# Residue swaps in a minibinder against a DUF6879 protein

The target was a DUF6879 domain-containing protein from Actinomycetota.

Target sequence: MTLLTGGDFFDLFRTFHHTAYRLEVRESYYEKEQLSQFLAGEQVDLSYMEPWLALMVQLRVAGKRVERIRVVSRPYSDYTRYGLWLCQYNIRAGEDIRYLDREDAAGLPDHDYWLLDSSRLYIVRFTETDELLGAEPVDDAATVVQHGYWRDAAWHHAIPYGEHLKVAGVAVEHPTSA

Starting binder sequence: MSEEQKEKLLEYLKELEEEFNDEEYEEFLEKVEEMFKDPDFSFQDFFDVSSDFAEENKGFWSIVLEISFFFLENFQ

All structures and binding effects described here were predicted by computation, and none was measured.

1. The first design carried W61F in helix 4 of the binder, where Trp61 lay against Pro51 and Ala54 of the target. By the model, it was far less likely to bind, and the starting binder remained the parent sequence. No reliable bound arrangement emerged. The smaller phenyl ring probably could not cover the surface that the indole had covered.

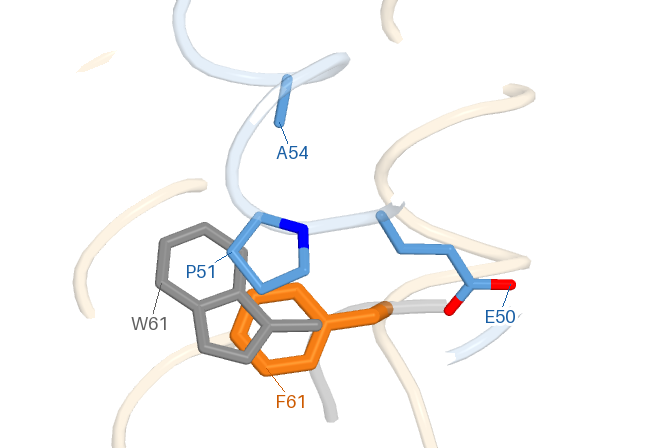
W61F beside target Glu50, Pro51 and Ala54, with the old side chain in gray, the new one in orange and target residues in blue. These views use one predicted model apiece and draw its polar contacts as dashes; the discussion ignores those that don't recur across predictions.

2. The swap F46L changed a helix 3 phenylalanine that had no persistent contact with the target. This design was predicted to bind more tightly and became the parent sequence. Leu46 also stayed off the target, and binder Asp48 lost its salt bridge to target Arg14, so the contacts did not explain the gain.

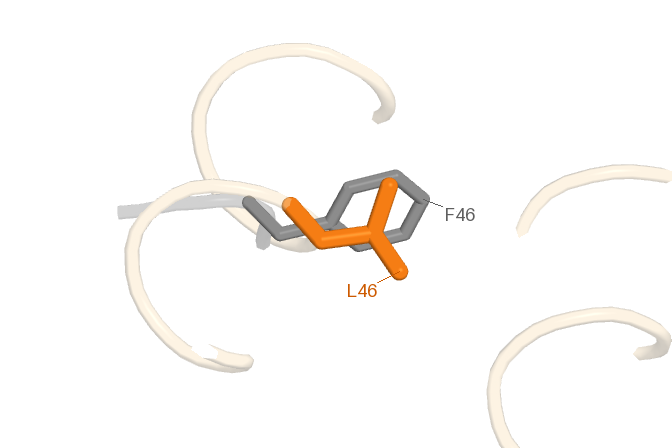
F46L, with no target residue near enough to be drawn.

3. L65Q+F69W+E73R altered helix 4. Leu65 had touched target Glu50, Leu53 and Ala54, Phe69 had covered target Val57, Arg92 and Ala93, and Glu73 had formed a salt bridge with that arginine. The result was a large predicted loss, with no dependable complex. Added polarity, a bulkier ring and charge repulsion were all plausible causes.

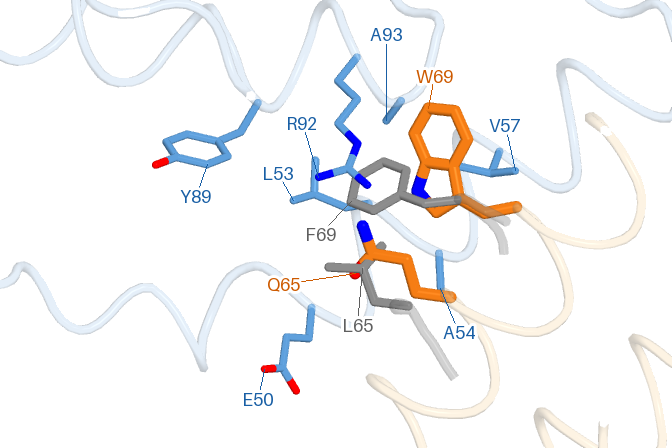
L65Q+F69W among target Glu50, Leu53, Ala54, Val57, Arg92 and Ala93.

4. In S51F+S62V, the first serine, in helix 3, had lacked a regular partner, while the second, in helix 4, had made a backbone hydrogen bond to target Glu50. The design was expected to be a much weaker binder. Phe51 reached target Ala54 and Leu55, and Val62 kept the bond while adding packing, but binder Trp61 lost touch with target Ala54. The new contacts may have come at the expense of the existing fit.

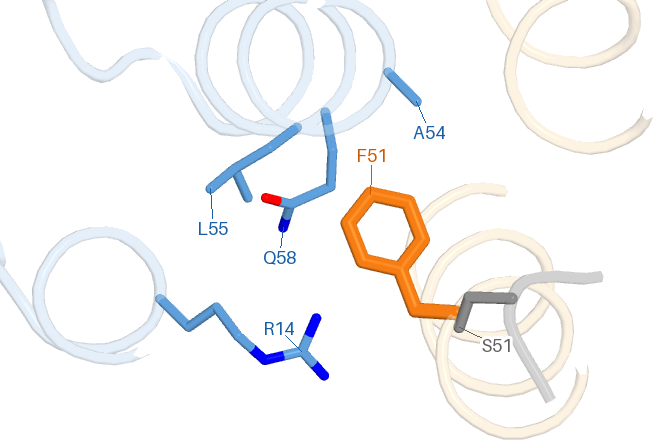
S51F near target Arg14, Ala54, Leu55 and Gln58.

5. W61L+L72F replaced the tryptophan over target Pro51 and Ala54 and a helix 4 leucine lying against target Val57, Arg60 and Ala93. The pair was expected to reduce affinity sharply. Among their target partners, Leu61 traded Ala54 for Glu50, and Phe72 traded Ala93 for Val61. Helix 3 contacts shifted too, suggesting that the altered side chain sizes had reseated the binder.

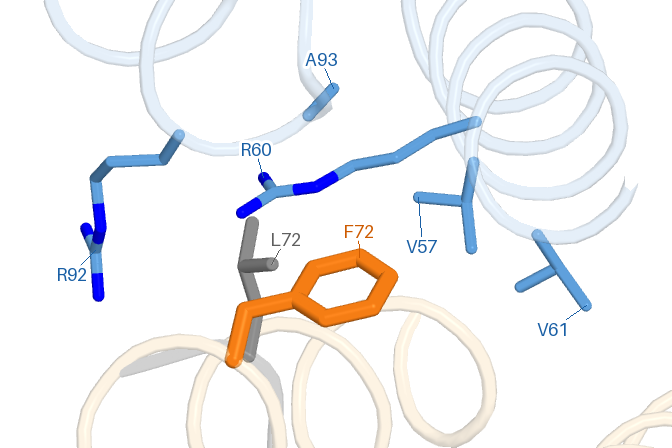
L72F near target Val57, Arg60, Val61 and Ala93, with the old binder overlaid on the new pose.

6. F43Y+F69L+E73K changed Phe43, which met target Gln58 and Val61 from helix 3, together with the phenylalanine and glutamate at target Arg92. Predicted binding was much weaker. Tyr43 kept both partners, but Leu69 lost target Val57 and Ala93, and Lys73 made no lasting contact. This pointed toward lost packing and charge pairing in helix 4, although no swap was isolated.

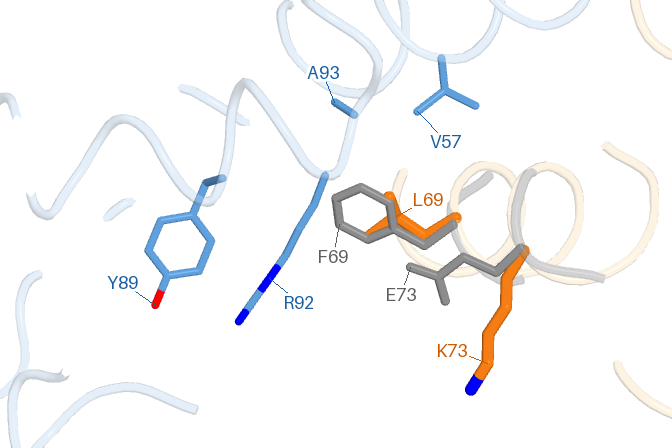
F69L+E73K with target Val57, Tyr89, Arg92 and Ala93.

7. F47Y+L65E+E73K involved Phe47, which rested on target Ala54, Leu55 and Gln58 from helix 3, the leucine beside target Glu50, and the glutamate paired with target Arg92. The model rated this design far less likely to bind and could not place it with confidence. Both Glu65 and Lys73 may have been repelled by like charges on the target.

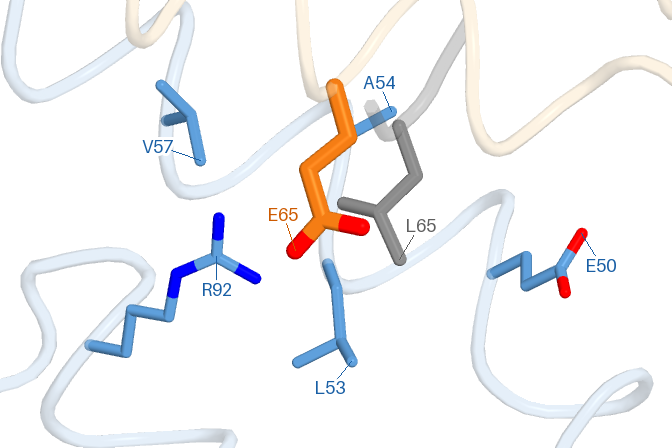
L65E with target Glu50, Leu53, Ala54, Val57 and Arg92.

8. F47Y+S68K+F71V combined the same Phe47 swap with two in helix 4, where Ser68 had touched target Val57 and Phe71 had touched target Val61. A large predicted loss followed, and the bound geometry was uncertain. A long, charged lysine may have fitted poorly where a small serine had faced valine, though the other swaps could have contributed.

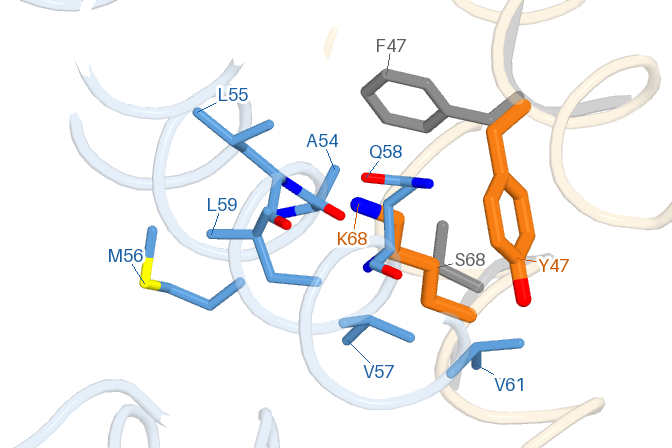
F47Y+S68K superimposed on the parent pose, near target Ala54, Leu55, Val57, Gln58 and Val61.

9. Q44L+S62D+E73A replaced three residues with polar links to the target: Gln44 of helix 3 had hydrogen-bonded to target Gln58, Ser62 had a backbone bond to target Glu50, and Glu73 had paired with target Arg92. Binding became much less likely by the model, which found no convincing complex. Leucine and alanine lack polar side chains to maintain such links, and aspartate may have repelled Glu50.

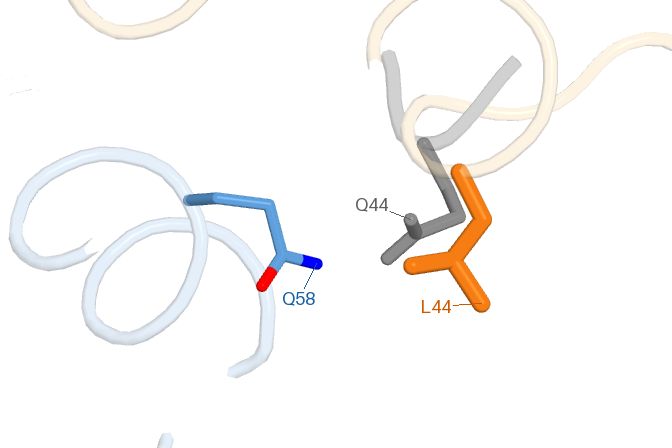
Q44L superimposed on the parent pose, beside target Gln58.

10. S51F+S62V+F71I repeated the serine swaps of design 4 and also replaced the phenylalanine on target Val61. It was expected to be a stronger binder and became the parent sequence. Phe51 lay against target Arg14, Ala54, Leu55 and Gln58, and Val62 against target Glu50. Ile71 only grazed target Val61, binder Phe47 moved onto target Val57 and Val61, and binder Gln44 added a hydrogen bond to the backbone of target Gln58. Only F71I separated this design from design 4, so reduced bulk at position 71 probably let the binder settle around its new ring.

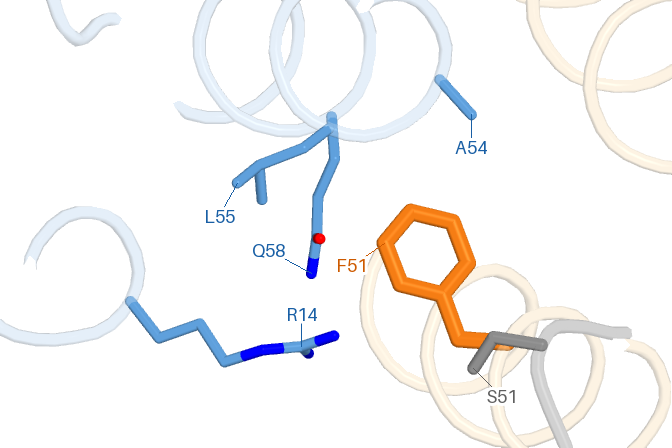
S51F among target Arg14, Ala54, Leu55 and Gln58.

11. S68P+F69L+I71A changed the serine and phenylalanine that shared target Val57, and shortened the isoleucine that skimmed target Val61. These swaps were expected to reduce affinity greatly, and no trustworthy placement was found. Proline, which lacks an amide hydrogen, may have distorted helix 4, while the other two swaps removed nonpolar surface.

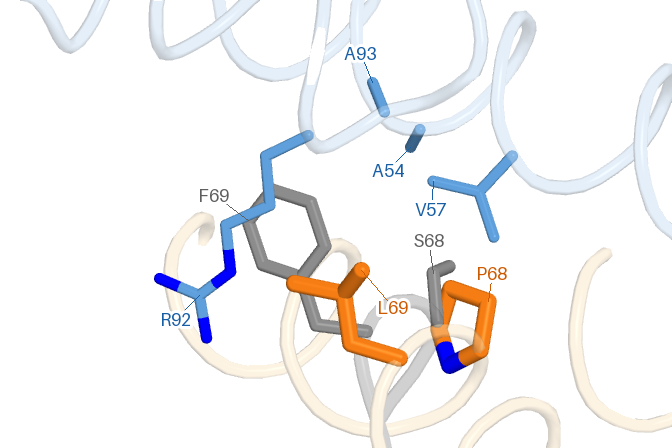
S68P+F69L with target Ala54, Val57, Arg92 and Ala93.

12. In Q44L+D48E+L65Q, Gln44 had been hydrogen-bonded to target Gln58, Asp48 had brushed the same residue, and Leu65 had sat on target Glu50, Leu53 and Ala54. The design was far less likely to bind, by the model, and its contacts could not be assigned. Lost hydrogen bonds at position 44 and a polar amide at position 65 were both possible causes.

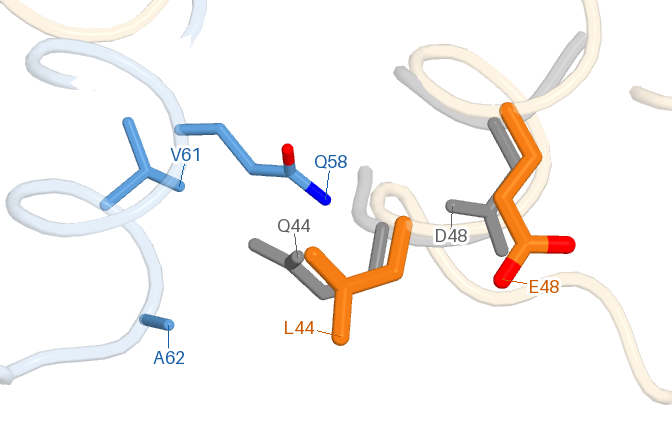
Q44L+D48E superimposed on the parent pose, near target Gln58, Val61 and Ala62.

13. W61F was applied to the current parent sequence, in which Trp61 still spanned target Pro51 and Ala54. The design was predicted to bind much more weakly. Phe61 reached only Pro51, and although binder Phe51 gained target Phe10, binder Gln44 lost its backbone bond and binder Phe47 left target Val57. As in design 1, the breadth of the indole seemed to matter.

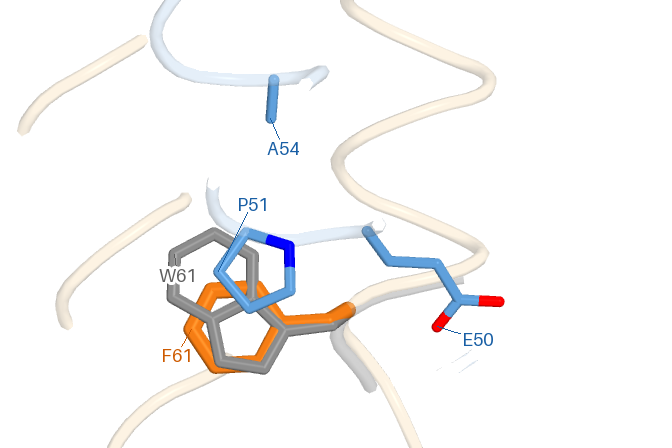
W61F with target Glu50, Pro51 and Ala54.

14. F51Y+L65V added a hydroxyl to the ring on target Arg14, Ala54, Leu55 and Gln58, and shortened the leucine on target Glu50, Leu53 and Ala54. The predicted loss was large. Tyr51 hydrogen-bonded to the target backbone at Pro51, Ala54 and Leu55, but Val65 retained only Glu50. The new bonds apparently did not repay the lost packing or the cost of removing water from a hydroxyl.

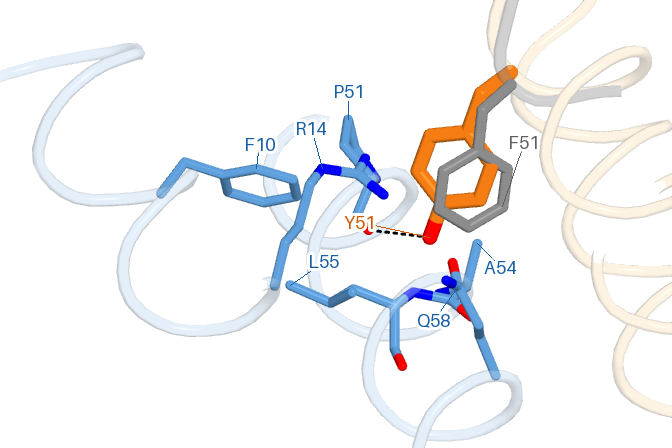
F51Y among target Phe10, Arg14, Pro51, Ala54, Leu55 and Gln58.

15. Q44H replaced the glutamine bonded to both the side chain and backbone of target Gln58. The design was expected to be a weaker binder. His44 scarcely reached Gln58, and binder Phe51 lost contact with it. A rigid imidazole probably could not reproduce the hydrogen bond geometry of the flexible glutamine.

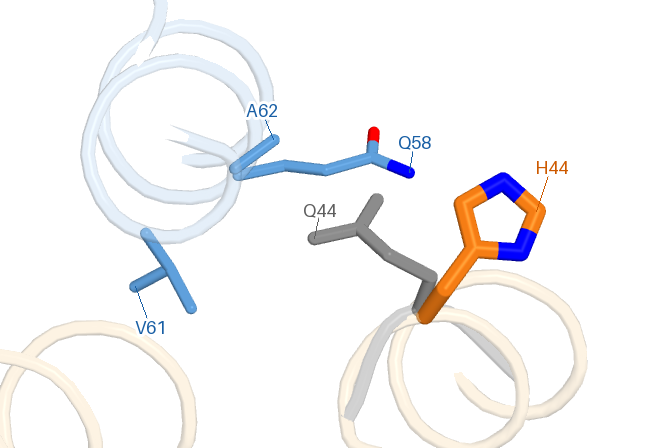
Q44H beside target Gln58, Val61 and Ala62.

16. M35K+S50M changed residues in helices 2 and 3, respectively, neither of which consistently touched the target. The pair was expected to enhance affinity, and this design became the parent sequence. Both new residues stayed off the target, while binder Trp61 gained contact with target Glu50. The effect may have been indirect, since methionine favors helices more than serine does, but the contacts gave no firm explanation.

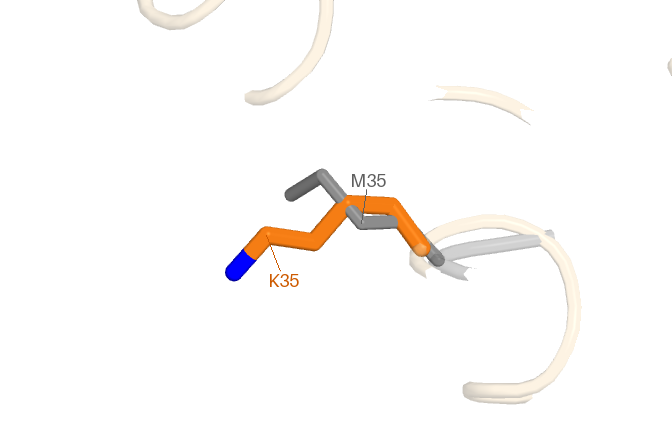
M35K, with no target residue within drawing range.

17. L46F+V62S restored two starting residues, replacing a leucine that did not contact the target and the valine on target Glu50. Predicted binding was essentially unchanged, and the parent sequence was retained. Ser62 kept the backbone bond without the packing, and binder Asp48 gained a hydrogen bond to target Gln58. Neither Leu46 nor Val62 appeared essential here, unless their effects cancelled.

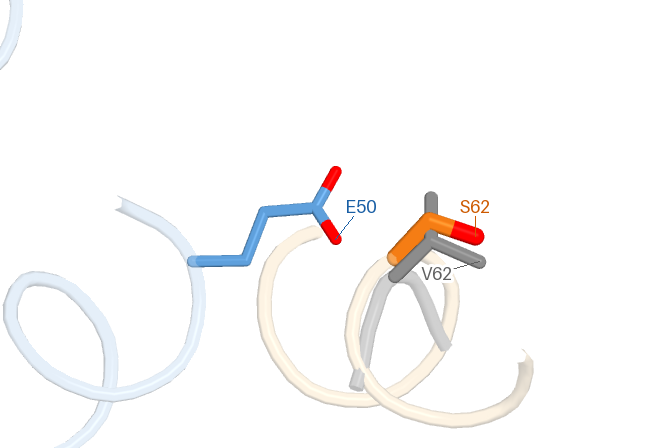
V62S beside target Glu50.

18. V49I+A54G+V62P changed the binder's Val49 and Ala54, helix 3 residues without stable target contacts, and again the valine on target Glu50. The design was predicted to bind about as tightly as the parent sequence and was not adopted. Pro62 still lay against Glu50 but lacked the backbone hydrogen bond, suggesting that this bond was dispensable.

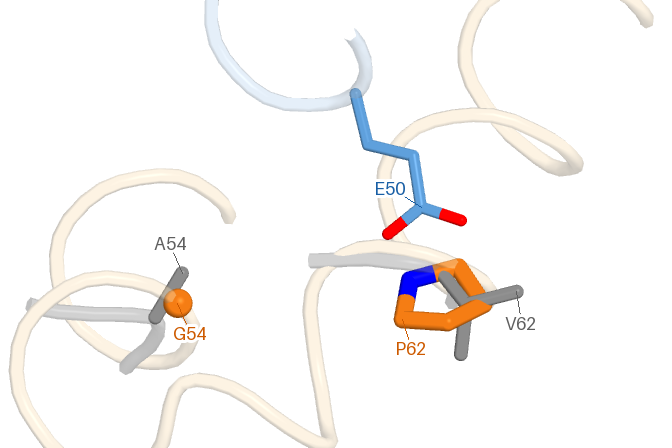
A54G+V62P with target Glu50.

Design 16 was the best overall. It carried M35K+F46L+S50M+S51F+S62V+F71I and was predicted to bind far more tightly than the starting binder, through a confidently modelled interface.

Final binder sequence: MSEEQKEKLLEYLKELEEEFNDEEYEEFLEKVEEKFKDPDFSFQDLFDVMFDFAEENKGFWVIVLEISFFILENFQ

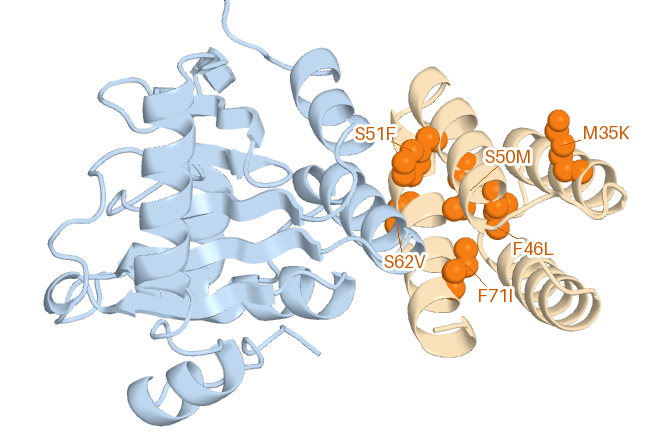
The final complex, with the target in pale blue, the binder in pale orange and side chains that differ from the start as orange spheres.

The predictions favored a nonpolar face on binder helices 3 and 4, laid along the target helix from Glu50 to Ala62. Phe43, Phe47 and Phe51 supplied rings from helix 3, although the design containing Phe51 gained only when Phe71 was also reduced to isoleucine. On helix 4, they favored a broad Trp61, leucines at 65 and 72, a small Ser68, and Phe69 bridging target Val57, Arg92 and Ala93. Binder Gln44 supplied hydrogen bonds to target Gln58, and binder Glu73 supplied a negative charge for target Arg92. Binder position 62 tolerated serine, valine or proline.

Single swaps argued most directly against shrinking Trp61 or replacing Gln44. Combined swaps argued, less specifically, against polar or shorter residues at binder position 65, lysine or proline at 68, leucine at 69, and positive charge at 73.